Antibody mutations against a Corynebacterium YlxR domain protein

The target is a YlxR domain-containing protein from Corynebacterium: MTASRVTNPNSTTHTPAPTRTCIATKQRRNCSELLRIVATTRSDGSVAVVADPRRRMQGRGAWITPTLKAWEIADKRRAFGRALKVSTQVDAFPVKQFIATHYEAAEVFAPAGDVRVAKQGGRKNDNRKT

The starting antibody Fv, numbered sequentially along each chain, is: VH: QVQLQESGPGLVKPSETLSLTCTVSGFSIKDNAWHWVRQAPGKGLEWLGVILVPAFKDYNTPFTSRLTISVDTSKNQFSLKLSSVTAADTAVYYCARSLRGAFDHWGQGTLVTVSS VL: EIVLTQSPDFQSVTPKEKVTITCRASQSVGRRLHWYQQKPDQSPKLLIKHASTLESGIPSRFSGSGSGTDFTLTINSLEAEDAATYYCQQGADFEFTFGQGTKLEIK

The predicted pose of the binder on its target:
């Protein structure tokens, strides 16, 4: 039984939920509608942007609408590095992958005869190994 | 046809490390969320952790100090290491895939017995 | 952590009858609640995803409903092959928990 712990972040929660600005759309949204993201340094010194769905990671965070369209907008506008205050180029692919798998995963799974990925019209994807 | 298959030793001594591998066929291990779930004899299902290849991992809180999940993309496999095992770790271990949070594919399960 | 509590723990049922199993979450999971069937010595099998969506290949006698904290799995005309243990599961906040299970037996 794992039932003895109760997580209740706001036991008297009639106050409005916090809002945050999506880095892609620039719209303020309830933070429950957004995905928190943070910058992390890999062992080789490069900087990646990773999903923080449990909102537990240390450091400066940013918030993005969890859609592939929003990711593409943020990537084109170089919003990830700017929002996270990182002066070097960042790799935001981990956030794209998280969104594609958890929120829009139907486009990354292609049964026999249906070869689509989340963004592309064709499935000429090198990861179709057996 | 999509298949997940667990492999590894079925008997592990207390205090040692339990090591299992899940071999995936029918789609790429990349771009999917892969899990380990276990079930002690006569008990319910317990989630252990997830890896989203290549960059995201998370573990169920009681296991954070003992559990490692890793991936070998060249073999289309992901693996579990659980250190410092006790009799309480005796269970059937399943690998599984999740899609939007649901476990839609499961391995057949492999019993691992920790004998004292 | 979100705790899922199923009711009943056990039910002995007659074929062709309607069976209802409930799952209550300790806090809202929206519609991210999924149901599994597990027969002895077999892997769990996904039945219902996202509260009410029937998985491909699952007979239409199975259905699911609910949102937030209260969810129901229904078997509308029980068949002998439906004797199994049933689990609900959630993955909100990318942390995964299962209910304790409901065992159905045939009278």

Every structure and binding outcome here is predicted by computation, and none is measured in a laboratory.

What does H:R100G do? This arginine in CDR-H3 rests against Y103 on a target helix. (H: and L: mark the antibody's heavy and light chains, and target residues have no prefix.)

Result: The mutant scores above the starting design and becomes the incumbent, the design that further mutations build on. The antibody shifts, and H:G100 forms a backbone-to-backbone hydrogen bond with T101. Removing the long side chain probably lets the loop approach the helix.

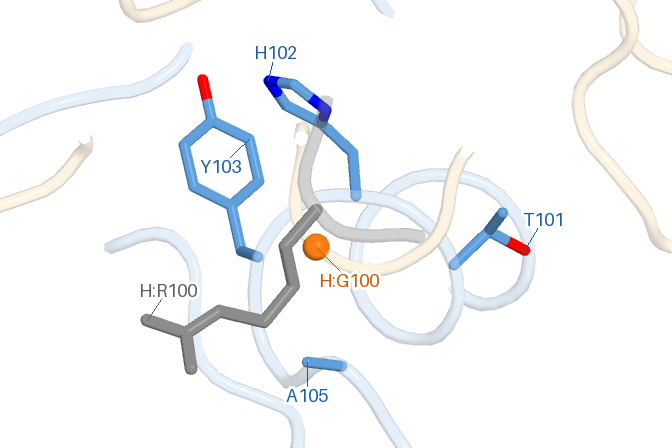
H:R100G near target T101, H102 and Y103, with the old side chain gray, the new residue orange and the target's residues blue. Dashes in these pictures mark polar contacts in a single prediction; some don't hold up in repeat predictions, and the text doesn't count them.

What happens when H:R97I and L:E95I come together? H:R97 in CDR-H3 has no lasting contact with the target, while L:E95 in CDR-L3 lies against the loop residue R54 and forms a salt bridge with it.

Result: The pair is far inferior by the score, and no reliable binding position emerges. Losing the salt bridge could matter, as could disturbing the base of CDR-H3, but this mutant cannot separate the two.

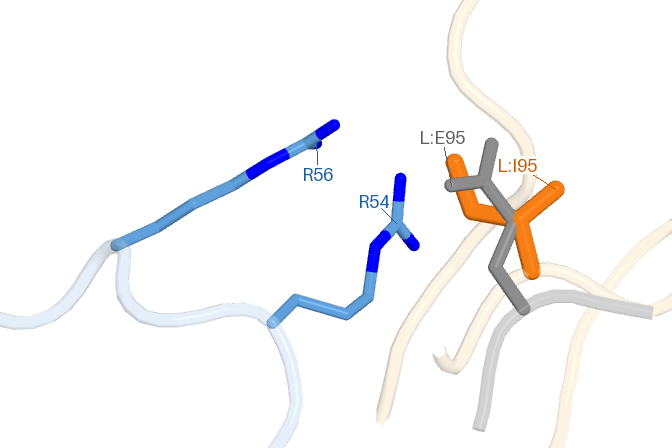
L:E95I laid onto the incumbent's pose, with target R54 and R56.

How does H:L52V fare? The leucine, in CDR-H2, sits against Q97 and F98 on the target helix.

Result: Binding is predicted to be much weaker, and the antibody cannot be placed with confidence. Valine is also hydrophobic, but it is shorter and branches closer to the backbone, so it may lack the reach this site needs.

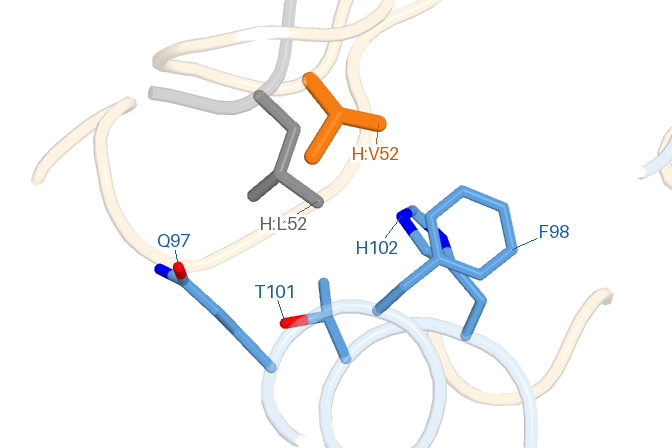
H:L52V with target Q97, F98, T101 and H102.

What is the effect of L:F94L? This CDR-L3 phenylalanine touches P53 in the target loop as well as F98 and H102 in the helix.

Result: The mutant scores far below the incumbent. Leucine keeps P53 and F98 but loses H102. In the altered pose, H:A33 meets T101 and H:G101 makes a backbone hydrogen bond with it, evidently without compensating. A broad aromatic ring seems better suited to spanning loop and helix.

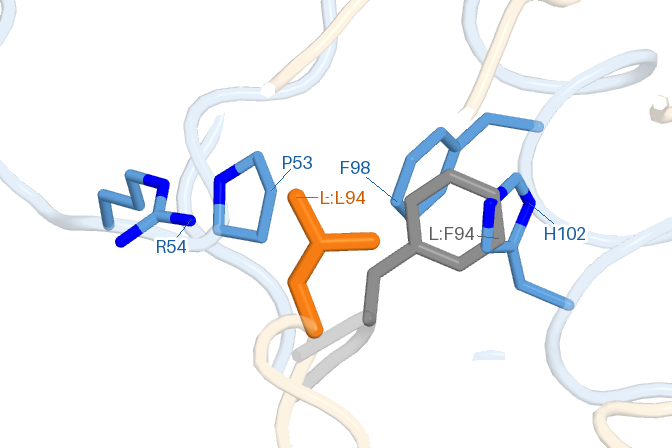
L:F94L with target P53, R54, F98 and H102, the earlier antibody laid onto the mutant's pose.

What about combining H:A33M with H:F56Y? H:A33 in CDR-H1 only grazes T101, and H:F56 in CDR-H2 lies against P53 and F98.

Result: The combination is computed to be favorable, and both mutations join the incumbent. The pose adjusts, with methionine reaching F98 and H102 while tyrosine keeps the old ring's partners. A flexible hydrophobic chain filling space beside the target's rings is a plausible explanation, though neither mutation is tested alone.

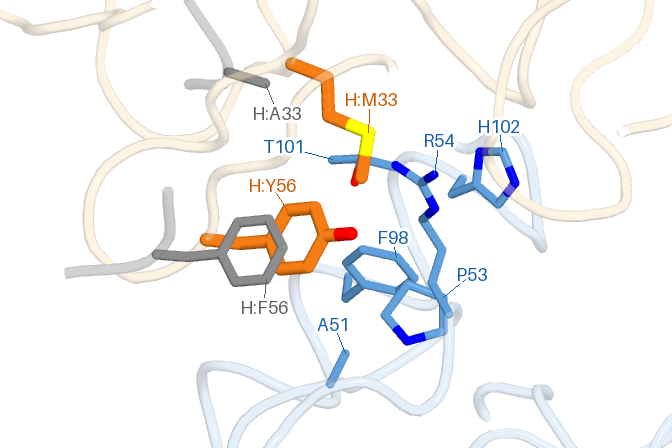
H:A33M and H:F56Y with target P53, F98, T101 and H102.

What follows from L:E95P? The glutamate still leans on R54 and pairs with its positive charge.

Result: This mutant is predicted to bind more tightly and takes over as the incumbent. The antibody repositions, and proline only brushes R54, so this salt bridge appears dispensable. Proline restricts the backbone and may hold CDR-L3 in a shape that presents the neighboring L:F94 well.

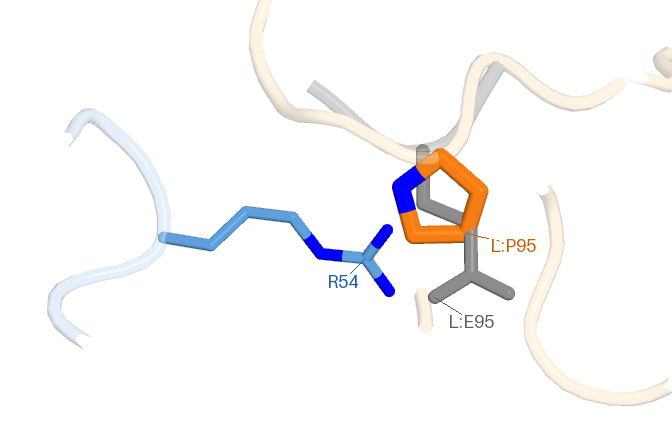
L:E95P beside target R54.

How do H:Y56V and L:F94R perform together? Both existing rings contact P53 and F98, and L:F94 also touches R54 and H102.

Result: The double mutation is computed to be strongly unfavorable and yields no trustworthy complex. Valine offers less surface than tyrosine, and arginine brings positive charge to a largely nonpolar patch beside R54. Either change, or both, could be responsible.

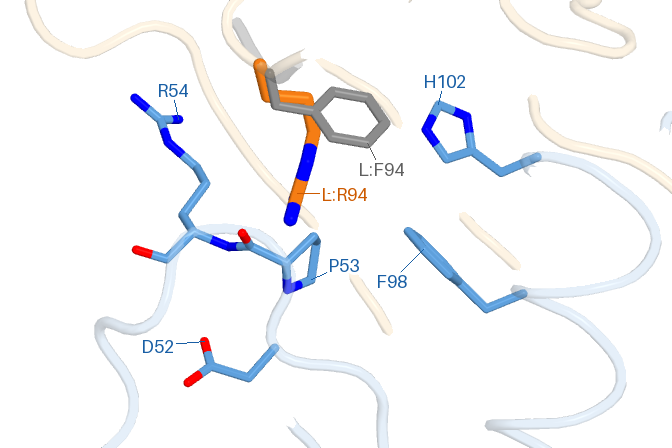
L:F94R laid onto the incumbent's pose, with target P53, R54, F98 and H102.

What does H:K30G change? This CDR-H1 lysine lies against D126, near the end of the target chain.

Result: The mutant is inferior by the score and is set aside. Glycine makes no persistent contact with the target, suggesting that the lysine's contact with D126 is useful in this particular pose.

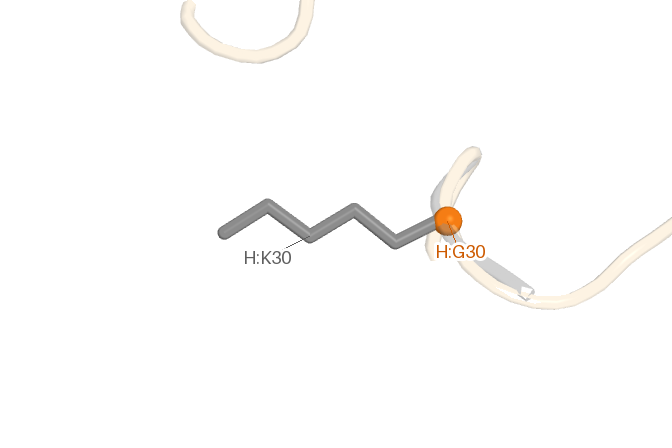
The site of H:K30G, with the earlier antibody laid onto the mutant's pose.

How does the design respond to L:R32T? The arginine, in CDR-L1, hydrogen-bonds to the backbone of H102 and Y103 and rests against Y103.

Result: Predicted binding is far weaker, with no dependable pose to inspect. Threonine can form hydrogen bonds too, but it is probably too short to reach the backbone groups that arginine engages.

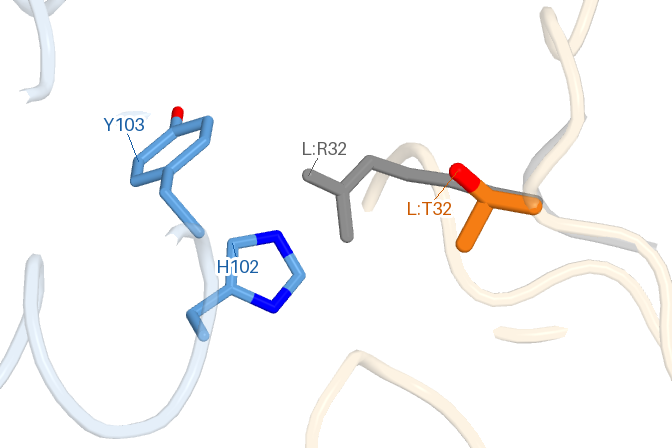
L:R32T laid onto the incumbent's pose, with target H102 and Y103.

What does H:Y56L do as a single mutation? The tyrosine ring in CDR-H2 contacts P53 and F98.

Result: The mutant scores far below the incumbent, and its placement on the target is uncertain. Phenylalanine and tyrosine both maintain these contacts, so the site likely calls for the size and flat face of a ring as well as hydrophobicity.

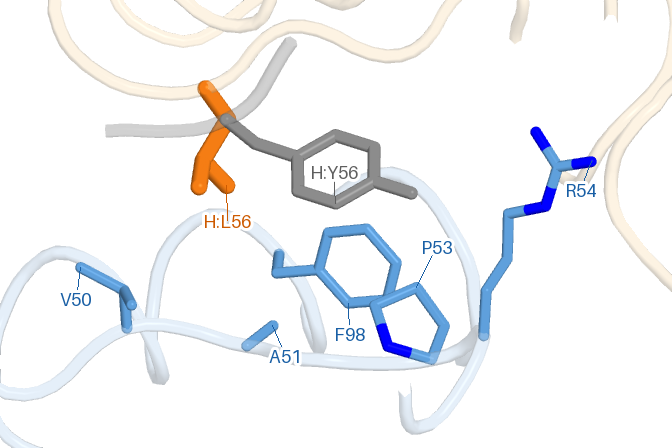
H:Y56L laid onto the incumbent's pose, with target V50, A51, P53, R54 and F98.

What comes of H:P54G? This CDR-H2 proline makes only glancing contact with P94 and Q97 on the helix.

Result: The mutant is superior by the score and becomes the incumbent. Glycine just skims P94, and the pose moves. The hydrogen bonds to Q97 from H:D31 and the H:V53 backbone give way to one from the H:K30 backbone. A more flexible loop may settle better against the helix, although the contacts alone do not explain the gain.

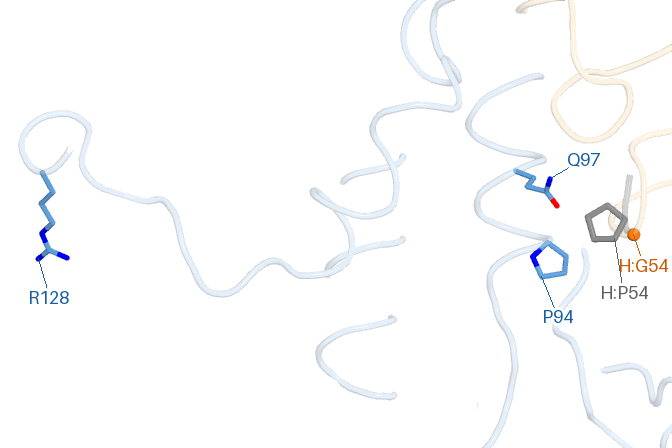
H:P54G with target P94, Q97 and R128.

How does H:Y59Q compare? The tyrosine, also in CDR-H2, hydrogen-bonds to R54 through its backbone.

Result: The mutant scores about level with the incumbent, which stays. After a shift in pose, glutamine has only marginal contact with R54. Neither the ring nor that hydrogen bond seems decisive.

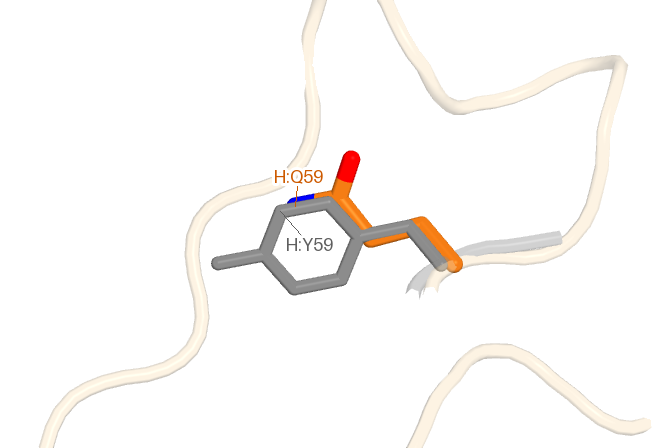
A close view of the H:Y59Q site.

What does H:K30G do now that H:P54G is in place? Here the lysine's contact is its backbone hydrogen bond to Q97.

Result: Predicted binding is essentially unchanged, and lysine is retained. The pose moves, but glycine makes the same bond, which needs no side chain. The mutation's earlier cost may therefore belong to the pose in which lysine touches D126.

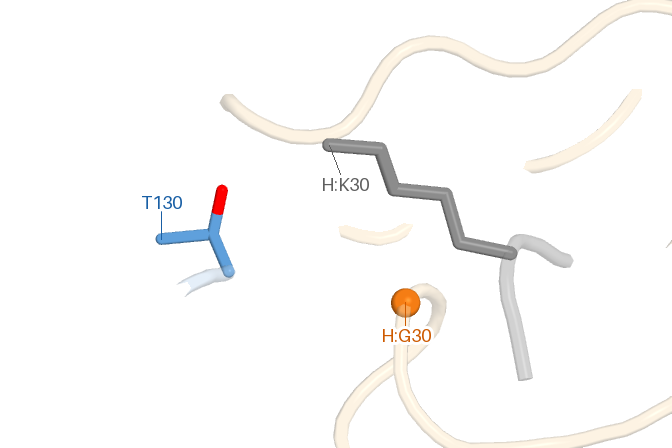
H:K30G with target T130.

What happens with L:F96T? This CDR-L3 phenylalanine sits against H102.

Result: The mutation is computed to be roughly neutral and is not carried forward. Threonine has no stable target contact, but the antibody resettles and H:M33 picks up T101. That may offset the loss, or the ring may contribute little in the first place.

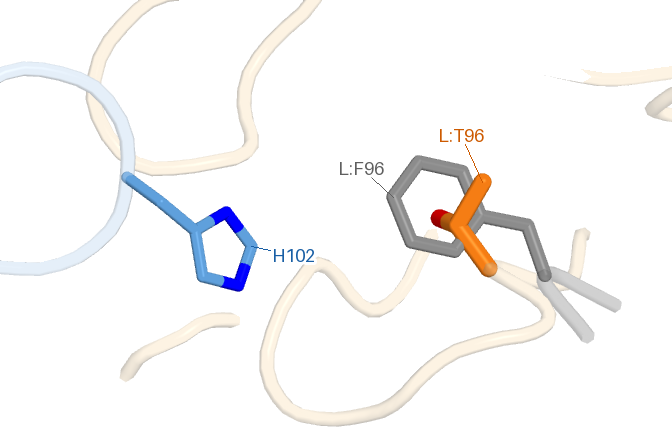
L:F96T beside target H102.

What is the effect of L:A92G? The alanine, in CDR-L3, touches H102 only lightly.

Result: The mutant scores about the same as the incumbent and does not replace it. With a change in pose, the glycine backbone hydrogen-bonds to H102. Extra loop flexibility may cancel whatever the new bond provides.

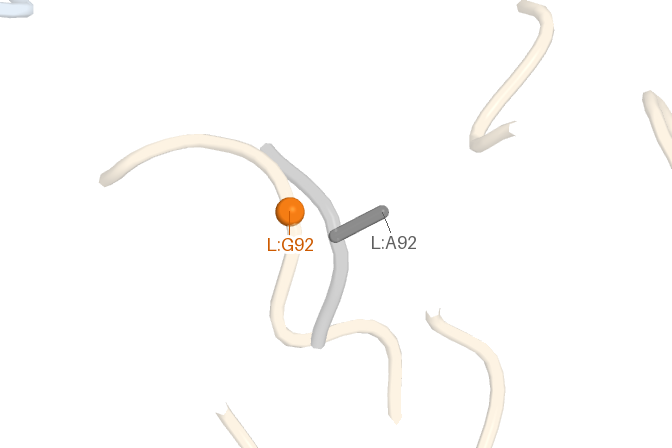
A close view of the L:A92G site.

The best design overall carries H:A33M, H:P54G, H:F56Y, H:R100G and L:E95P. It scores far above the starting design, and its interface is predicted with confidence.

Its sequence is: VH: QVQLQESGPGLVKPSETLSLTCTVSGFSIKDNMWHWVRQAPGKGLEWLGVILVGAYKDYNTPFTSRLTISVDTSKNQFSLKLSSVTAADTAVYYCARSLGGAFDHWGQGTLVTVSS VL: EIVLTQSPDFQSVTPKEKVTITCRASQSVGRRLHWYQQKPDQSPKLLIKHASTLESGIPSRFSGSGSGTDFTLTINSLEAEDAATYYCQQGADFPFTFGQGTKLEIK

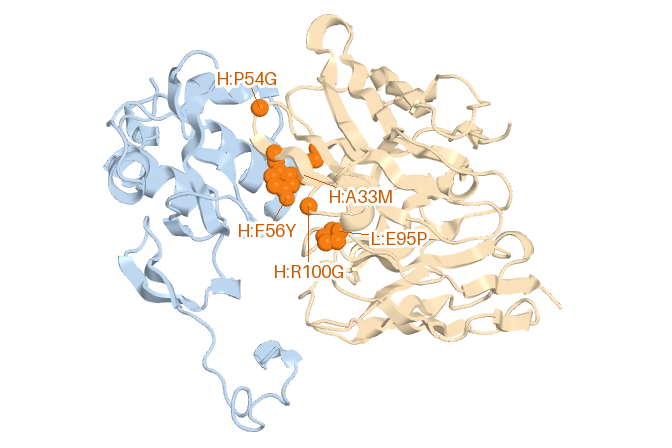
The whole final complex, with the target pale blue, the antibody pale orange and the side chains that differ from the start as orange spheres.

Against this target, the predictions favor a hydrophobic cluster over P53, F98 and H102, with aromatic rings at H:56 and L:94 and leucine at H:52. Methionine at H:33 joins that cluster, though its benefit is seen only together with H:F56Y. Around it, they favor a long hydrogen-bond donor, L:R32, reaching the backbone of H102 and Y103. The acidic H:D58 pairs with R54 and R56 in the model, but no mutant tests it.

The predictions also favor glycine at H:100, where the backbone meets T101, glycine at H:54 and proline at L:95, probably for the loop shapes they allow. H:59, L:92 and L:96 tolerate the mutations tried, as does H:30 once H:P54G is present. What they argue against most is shortening H:L52 or L:R32, or trading the ring at H:56 or L:94 for a nonaromatic side chain, even a hydrophobic one.